Biochemist: The site includes a glutamate at the very end of the target chain. The protein is a putative peptidoglycan binding domain-containing protein from Aneurinibacillus thermoaerophilus, and the binder is a nanobody, numbered sequentially.

Target: MRNRDIEELYEKVPVGTIVIVEGPITGHKDLTYHVLVRGSRGTLVQLVQNHLRAAGFYHGTCHGIFDRSTEQAVTQFQKQSNLPVTKQIHETDLLYLGIIE

Starting nanobody: QVQLQESGGGLVQAGGSLRLSCAASGRTDSLSRMAWFRQTPGKEREFVAAITLSRGRTLYADSVKGRLTISRGNAKNTVSLQMNVLKPDDTAVYYCAATGRYYGPGNTYWGQGTQVTVSS

Backbone model:
Amino acid sequence: MRNRDIEELYEKVPVGTIVIVEGPITGHKDLTYHVLVRGSRGTLVQLVQNHLRAAGFYHGTCHGIFDRSTEQAVTQFQKQSNLPVTKQIHETDLLYLGIIE
Amino acid sequence: QVQLQESGGGLVQAGGSLRLSCAASGRTDSLSRMAWFRQTPGKEREFVAAITLSRGRTLYADSVKGRLTISRGNAKNTVSLQMNVLKPDDTAVYYCAATGRYYGPGNTYWGQGTQVTVSS
């Protein structure tokens, strides 16, 4: 699949909307996610930013770069939710943001 | 509104077991997950375990993996926490929480808490 085909797909999906394909791992219907940290980049970071903005914690553009502003938003979200205050996005944070079920 | 009713707390010796239960009632159609948190005096409330109501996905704090198990109950919107090999450090007030899928104001409900005391 060419890079243009991937870019065209993302252009047709509204900003902040990303389809994540879930599949079984070792017989369970769970997704494996990388921990997102300061400096992480990509579409999952953009999705997290969109959800944090919708929840009122993030106020910047959803550019897909885990910057200082994103880290601050993650921190406030974790504190208010009584989750571990890691300043990083772990699977628990994805679940509580509503990104995964 | 959503009401949460917890049960099963009490006093237990170290190494023993307890099973906590929580049932959500009221306007429960929008609930997506239920969870257990705990709090000791002078410390912040900490996450223990969560389960999604639709798929049964479970998540655990590292400190409790392998000893505590969250599961969905037989009744709709009911969860339990099986607590095995209990340690004095597990002594806390355990709170049930229920939330909708997406984070938002007024989208999280809490129970009153149930005391678990583990004696050495």
């Amino acid at each position: 699949m060419r890079n243009r085909d991937i870019e065209e797909l993302y252009e047709k999906v509204p900003v902040g909307t990303i389809v994540i394909v879930e599949g079984p791992i070792t017989g369970h219907k769970d997704l494996t996610y990388h921990v997102l940290v300061r400096g992480s980049r990509g579409t999952l970071v953009q999705l997290v930013q969109n959800h944090l903005r919708a929840a009122g914690f993030y106020h910047g553009t959803c550019h897909g770069i885990f910057d200082r502003s994103t880290e601050q938003a993650v921190t406030q979200f974790q504190k208010q939710s009584n989750l571990p205050v890691t300043k990083q996005i772990h699977e628990t944070d994805l679940l509580y943001l509503g990104i995964i079920e | 509104q959503v009401q949460l009713q917890e049960s099963g707390g009490g006093l237990v010796q170290a190494g023993g077991s307890l099973r906590l239960s929580c049932a959500a009632s009221g306007r429960t159609d929008s609930l997506s997950r239920m969870a257990w948190f705990r709090q000791t005096p002078g410390k912040e409330r900490e996450f223990v375990a969560a389960i999604t109501l639709s798929r049964g996905r479970t998540l655990y704090a590292d400190s409790v993996k392998g000893r505590l198990t969250i599961s969905r109950g037989n009744a709709k919107n009911t969860v339990s926490l099986q607590m095995n090999v209990l340690k004095p450090d597990d002594t806390a007030v355990y709170y049930c929480a229920a939330t909708g899928r997406y984070y938002g104001p007024g989208n999280t409900y809490w129970g009153q808490g149930t005391q678990v005391t583990v004696s050495s």

Structural biologist: That glutamate is the target's Glu101. All the structures and binding changes here are computed predictions, not observations. Each step alters the working design, the best nanobody so far.

Biochemist: What does p.Arg55Gly/p.Arg57Ser/p.Arg101Tyr do?

Structural biologist: In CDR2, Arg55 forms a salt bridge with target Glu22, and Arg57 with target Glu91. Arg101 in CDR3 pairs with target Glu101. The variant ranks far lower, with no reliable pose. Losing positive charge opposite an acidic surface is a likely cause.

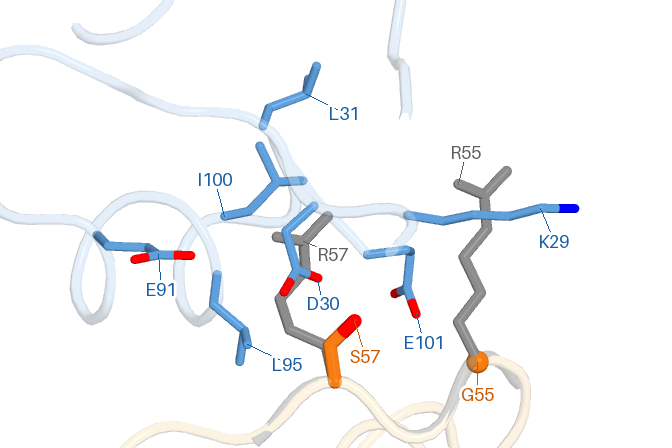
Changes p.Arg57Ser/p.Arg55Gly overlaid on the earlier pose near target Glu91 and Glu101, with old side chains gray, new ones orange and target residues blue. Dashes in these pictures mark polar contacts in a single prediction; the text counts only contacts that most of the models share.

Biochemist: And p.Ala50Glu/p.Tyr102Asp/p.Tyr103Trp?

Structural biologist: Ala50 in CDR2 grazes target Tyr96. In CDR3, Tyr102 rests on target His51 and Gly98, and Tyr103 on target Ala55, Phe57 and Phe77. This ranks far lower and leaves the docking uncertain. Added acids or the larger ring could be responsible.

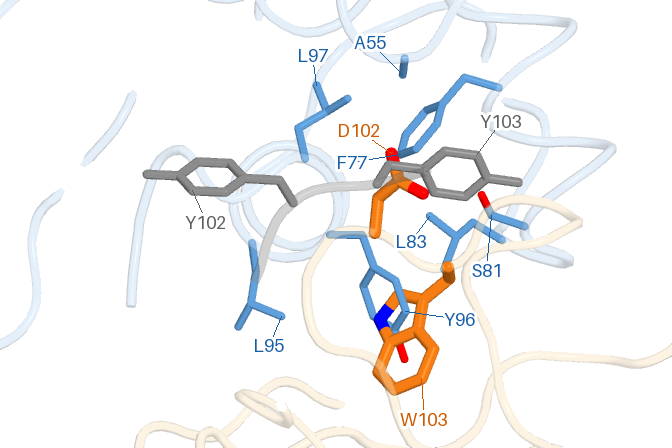
Changes p.Tyr103Trp/p.Tyr102Asp overlaid on the earlier pose near target Phe77 and Tyr96.

Biochemist: What about p.Thr52Val alone?

Structural biologist: Thr52 in CDR2 lies against target Leu95 and Glu101. Valine ranks far lower, without a dependable pose. It has nearly the same shape, so the hydroxyl probably matters, although no hydrogen bond to the target is evident in the starting model.

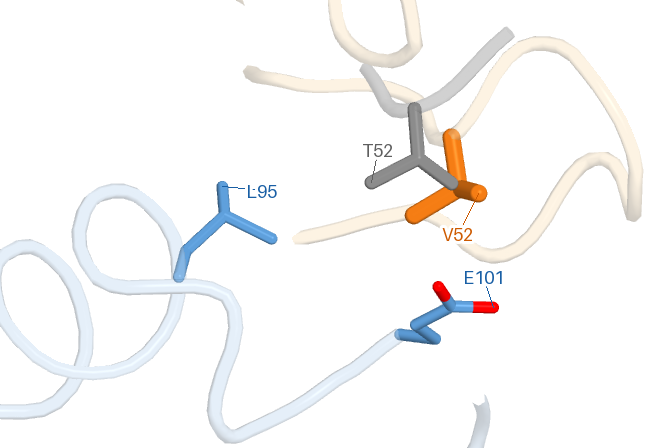
Change p.Thr52Val beside target Leu95 and Glu101.

Biochemist: How does p.Ala50Ser/p.Arg55Leu fare?

Structural biologist: It replaces the alanine near target Tyr96 and the arginine paired with target Glu22. The pair ranks far lower and has no convincing placement. The lost salt bridge may matter, but so may the serine.

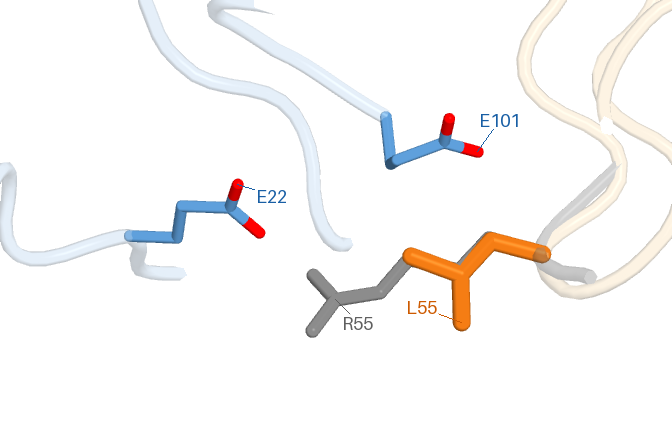
Change p.Arg55Leu overlaid on the earlier pose near target Glu22 and Glu101.

Biochemist: And p.Ala50Leu?

Structural biologist: From alanine's light touch on target Tyr96, the move to leucine ranks lower. It packs against target Leu95 and Tyr96, and binder Tyr103 gains contacts, but binder Thr52 loses target Leu95 and binder Arg57 loses target Ile100. The bulk seems to displace its neighbors.

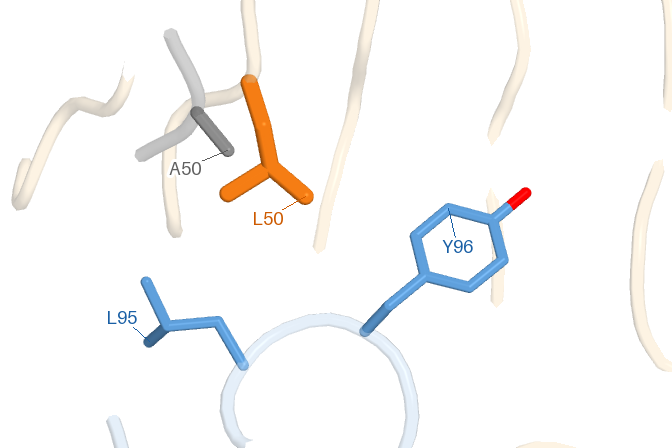
Change p.Ala50Leu beside target Leu95 and Tyr96.

Biochemist: What happens with p.Arg33Lys/p.Thr52Ile/p.Arg57Asn?

Structural biologist: Arg33 in CDR1 hydrogen-bonds to the backbone of target Leu95 and leans on target Tyr96. Thr52 and Arg57 both touch target Glu101. The combination ranks far lower, its pose unresolved. Isoleucine lacks a hydroxyl, as valine does, though any of these changes could contribute.

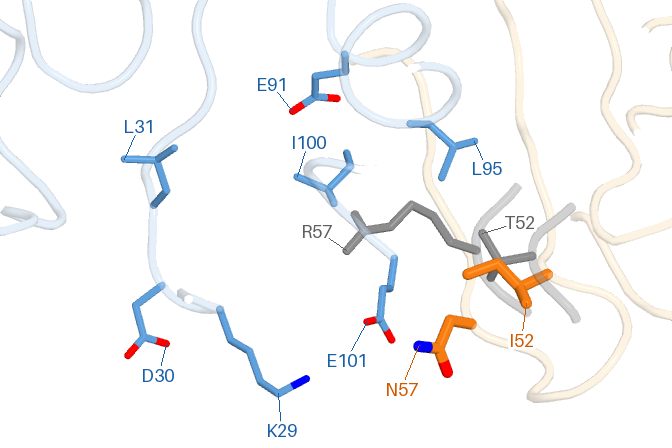
Changes p.Arg57Asn/p.Thr52Ile near target Glu91, Leu95 and Glu101.

Biochemist: And p.Arg57Gly by itself?

Structural biologist: Besides pairing with target Glu91, Arg57 packs against target Ile100 and hydrogen-bonds to the backbone of target Glu101. Glycine ranks far lower, and no trustworthy pose emerges. The long, charged side chain apparently ties these parts of the site together.

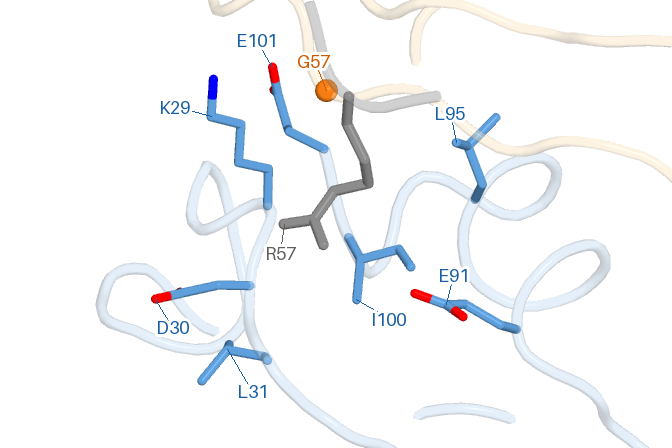
Change p.Arg57Gly near target Glu91, Ile100 and Glu101.

Biochemist: What of p.Ser54Lys/p.Leu59Gly/p.Thr99Asn?

Structural biologist: In CDR2, Ser54 hydrogen-bonds to target Glu101, and Leu59 covers target Glu91, Thr92 and Leu95. Thr99 in CDR3 brushes target Tyr96. This ranks far higher, and all three changes enter the working design. Lys54 forms a salt bridge with target Glu101, whose backbone gains hydrogen bonds from binder Thr52 and Arg55 but loses that from binder Arg57. Gly59 and Asn99 hardly touch the target. The added charge is a plausible explanation, but it is not isolated.

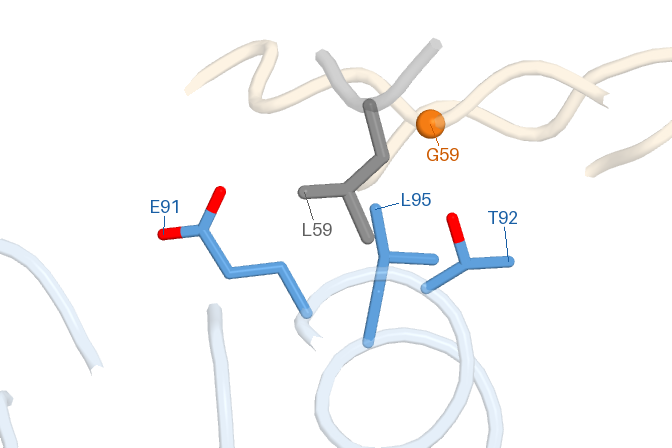
Change p.Leu59Gly beside target Glu91, Thr92 and Leu95.

Biochemist: Then p.Lys54Arg?

Structural biologist: Lys54 packs and pairs with target Glu101. Arginine ranks about the same and keeps the salt bridge, so either positive side chain seems to serve. Lysine stays.

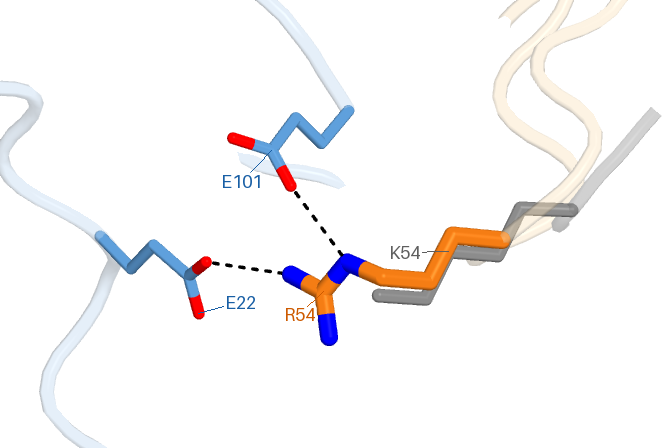
Change p.Lys54Arg near target Glu22 and Glu101.

Biochemist: And p.Thr52Trp/p.Tyr103Leu/p.Thr108Lys?

Structural biologist: Thr52 now bonds to the backbone of target Glu101, Tyr103 sits among target Phe57, Phe77, Ser81 and Tyr96, and Thr108 in CDR3 has no stable contact. The result ranks far lower, with no credible docking. Tryptophan may crowd position 52, and leucine may fill the aromatic pocket poorly.

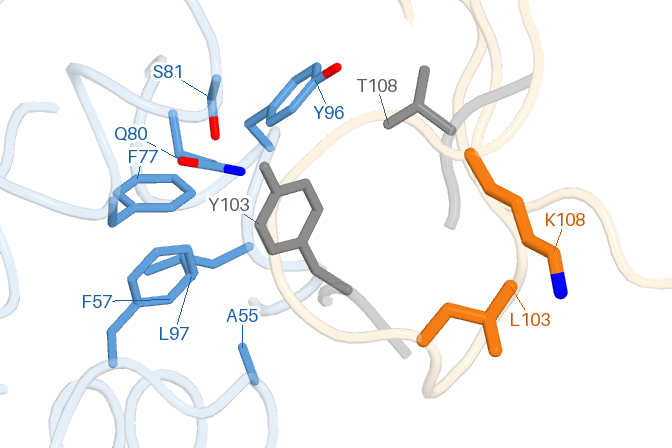
Changes p.Tyr103Leu/p.Thr108Lys overlaid on the earlier pose near target Phe57, Phe77 and Tyr96.

Biochemist: How about p.Arg55Lys/p.Tyr102Asn?

Structural biologist: Arg55 now packs against target Glu101 and bonds to it backbone to backbone, while Tyr102 has no lasting contact. The ranking is essentially unchanged, so neither is kept. Lys55 preserves those contacts and Asn102 makes no steady one, which probably explains the tolerance.

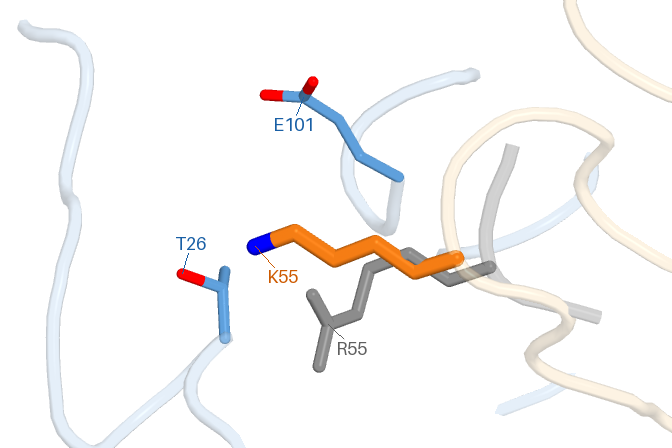
Change p.Arg55Lys near target Thr26 and Glu101.

Biochemist: And p.Arg55Met, which removes the charge?

Structural biologist: Starting from the same contacts with target Glu101, it ranks about level and is not adopted. Methionine retains them and reaches target Gly27. A backbone bond needs no particular side chain, so charge here looks dispensable in this working design.

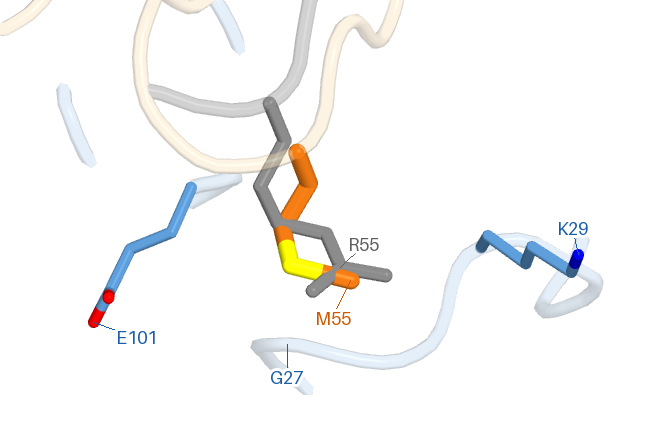
Change p.Arg55Met near target Gly27, Lys29 and Glu101.

Biochemist: What does p.Gly104Arg do?

Structural biologist: Gly104 in CDR3 only skims target Ala55. Arginine ranks higher and joins the working design. It packs against target Ile18 and Ala54, while binder Ala35 and Ala50 settle onto target Tyr96. With no salt bridge from Arg104, added packing or a less flexible loop is the likelier reason.

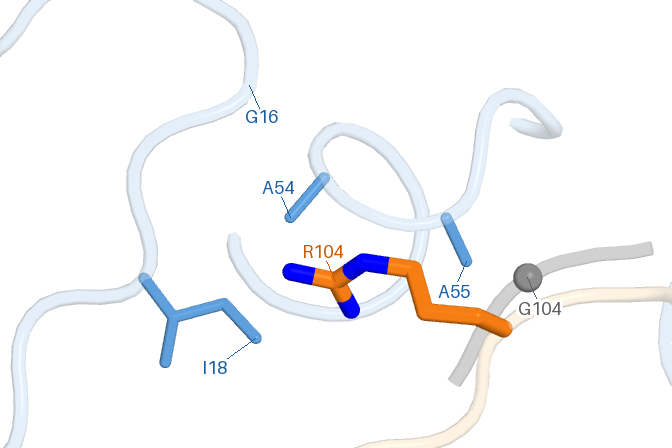
Change p.Gly104Arg near target Ile18, Ala54 and Ala55.

Biochemist: And p.Arg33Trp/p.Ala50Thr/p.Arg104Leu?

Structural biologist: Arg33 lies on target Leu95 and Tyr96, Ala50 on target Tyr96, and Arg104 on target Ile18 and Ala54. Together the replacements rank far lower. Trp33 keeps a bond to the backbone of target Tyr96 but loses target Leu95, Thr50 shifts onto that leucine, and Leu104 makes only glancing contact. Crowding around positions 33 and 50 is one possibility.

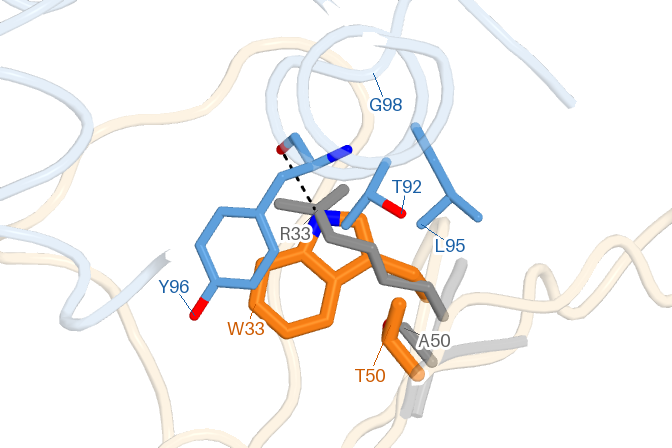
Changes p.Arg33Trp/p.Ala50Thr near target Leu95 and Tyr96.

Biochemist: What about p.Arg57Gly/p.Tyr103Arg?

Structural biologist: Arg57 holds target Glu91, Ile100 and the backbone of Leu31, while Tyr103 contacts target Phe57, Phe77, Ser81, Tyr96 and Leu97. This variant ranks far lower. Gly57 just brushes target Leu95, and Arg103 retains only target Tyr96. Glycine alone is already costly in the starting design, so the tyrosine's share is unclear.

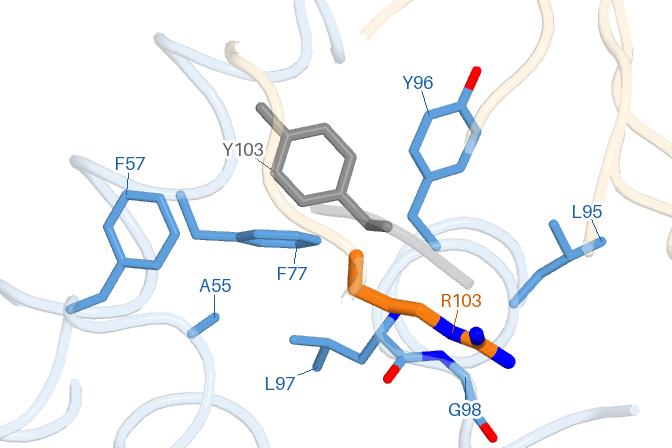
Change p.Tyr103Arg near target Phe57, Phe77 and Tyr96.

Biochemist: And p.Arg104Ala?

Structural biologist: Arg104 rests on target Ile18 and Ala54. Alanine ranks much the same, so arginine stays. Ala104 scarcely touches target Ala55, suggesting that the earlier gain owes more to replacing flexible glycine than to arginine's own contacts.

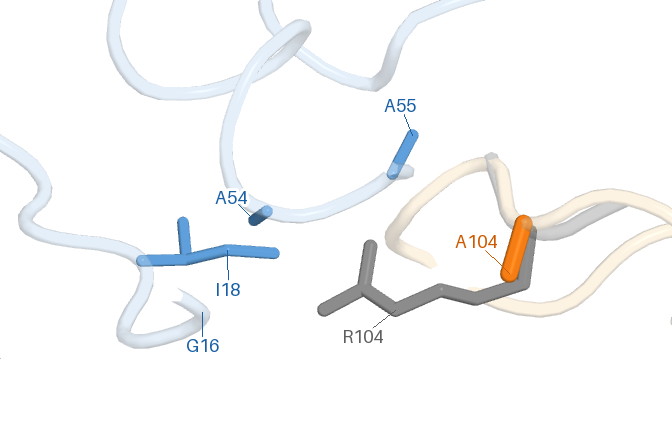
Change p.Arg104Ala near target Ile18, Ala54 and Ala55.

Biochemist: What does p.Gly59Leu/p.Asn99Asp do?

Structural biologist: Gly59 has faint contact with target Thr92 and Leu95, as does Asn99 with target Tyr96. The pair ranks higher and is kept. Leu59 again covers target Glu91, Thr92 and Leu95, and binder Arg57 regains its bond to the backbone of target Glu101. Asp99 remains marginal. Restored packing is the likely reason, though the changes are not separated.

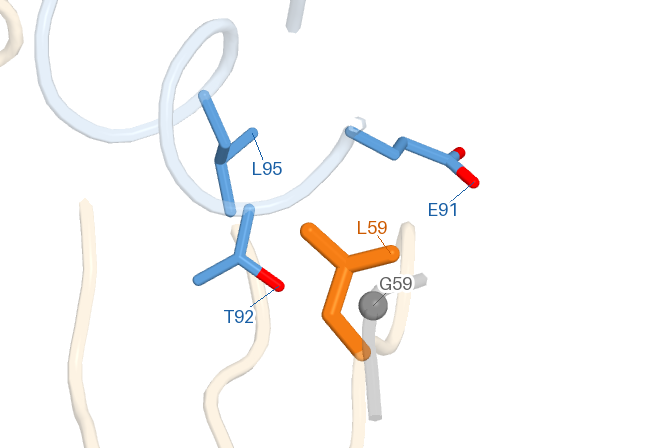
Change p.Gly59Leu beside target Glu91, Thr92 and Leu95.

Biochemist: Which design is best overall?

Structural biologist: This one, carrying p.Ser54Lys/p.Thr99Asp/p.Gly104Arg relative to the start. It ranks far higher than the starting nanobody, with a confidently predicted interface. Lys54 and Asp99 are not among its main contacts, so contacts alone do not explain the gain.

Final nanobody: QVQLQESGGGLVQAGGSLRLSCAASGRTDSLSRMAWFRQTPGKEREFVAAITLKRGRTLYADSVKGRLTISRGNAKNTVSLQMNVLKPDDTAVYYCAADGRYYRPGNTYWGQGTQVTVSS

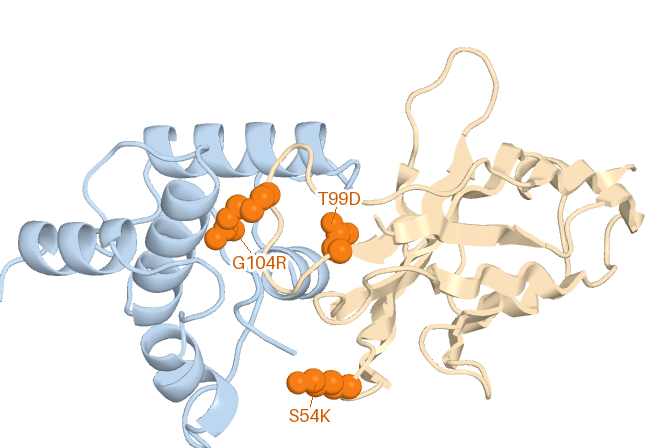
The whole final complex, target pale blue and binder pale orange, with side chains that differ from the start as orange spheres.

Biochemist: So what does this target want from a binder?

Structural biologist: The predictions favor positive side chains facing its acidic residues: binder Arg57 at target Glu91, and binder Arg101 at target Glu101. Around target Leu95 and Tyr96, they favor binder Arg33 for backbone hydrogen bonding, a small Ala50, a hydroxyl-bearing Thr52 and probably a hydrophobic Leu59. Binder Tyr103 fills the aromatic pocket at target Phe57 and Phe77, though it is never changed alone. Framework Phe37 and Phe47, never varied, meet target Asn82.

There is latitude on the binder for lysine or arginine at 54, lysine or methionine at 55 in the later background, and arginine or alanine at 104. The predictions argue against stripping Arg57, making position 52 hydrophobic, enlarging Ala50 or leaving glycine at 104.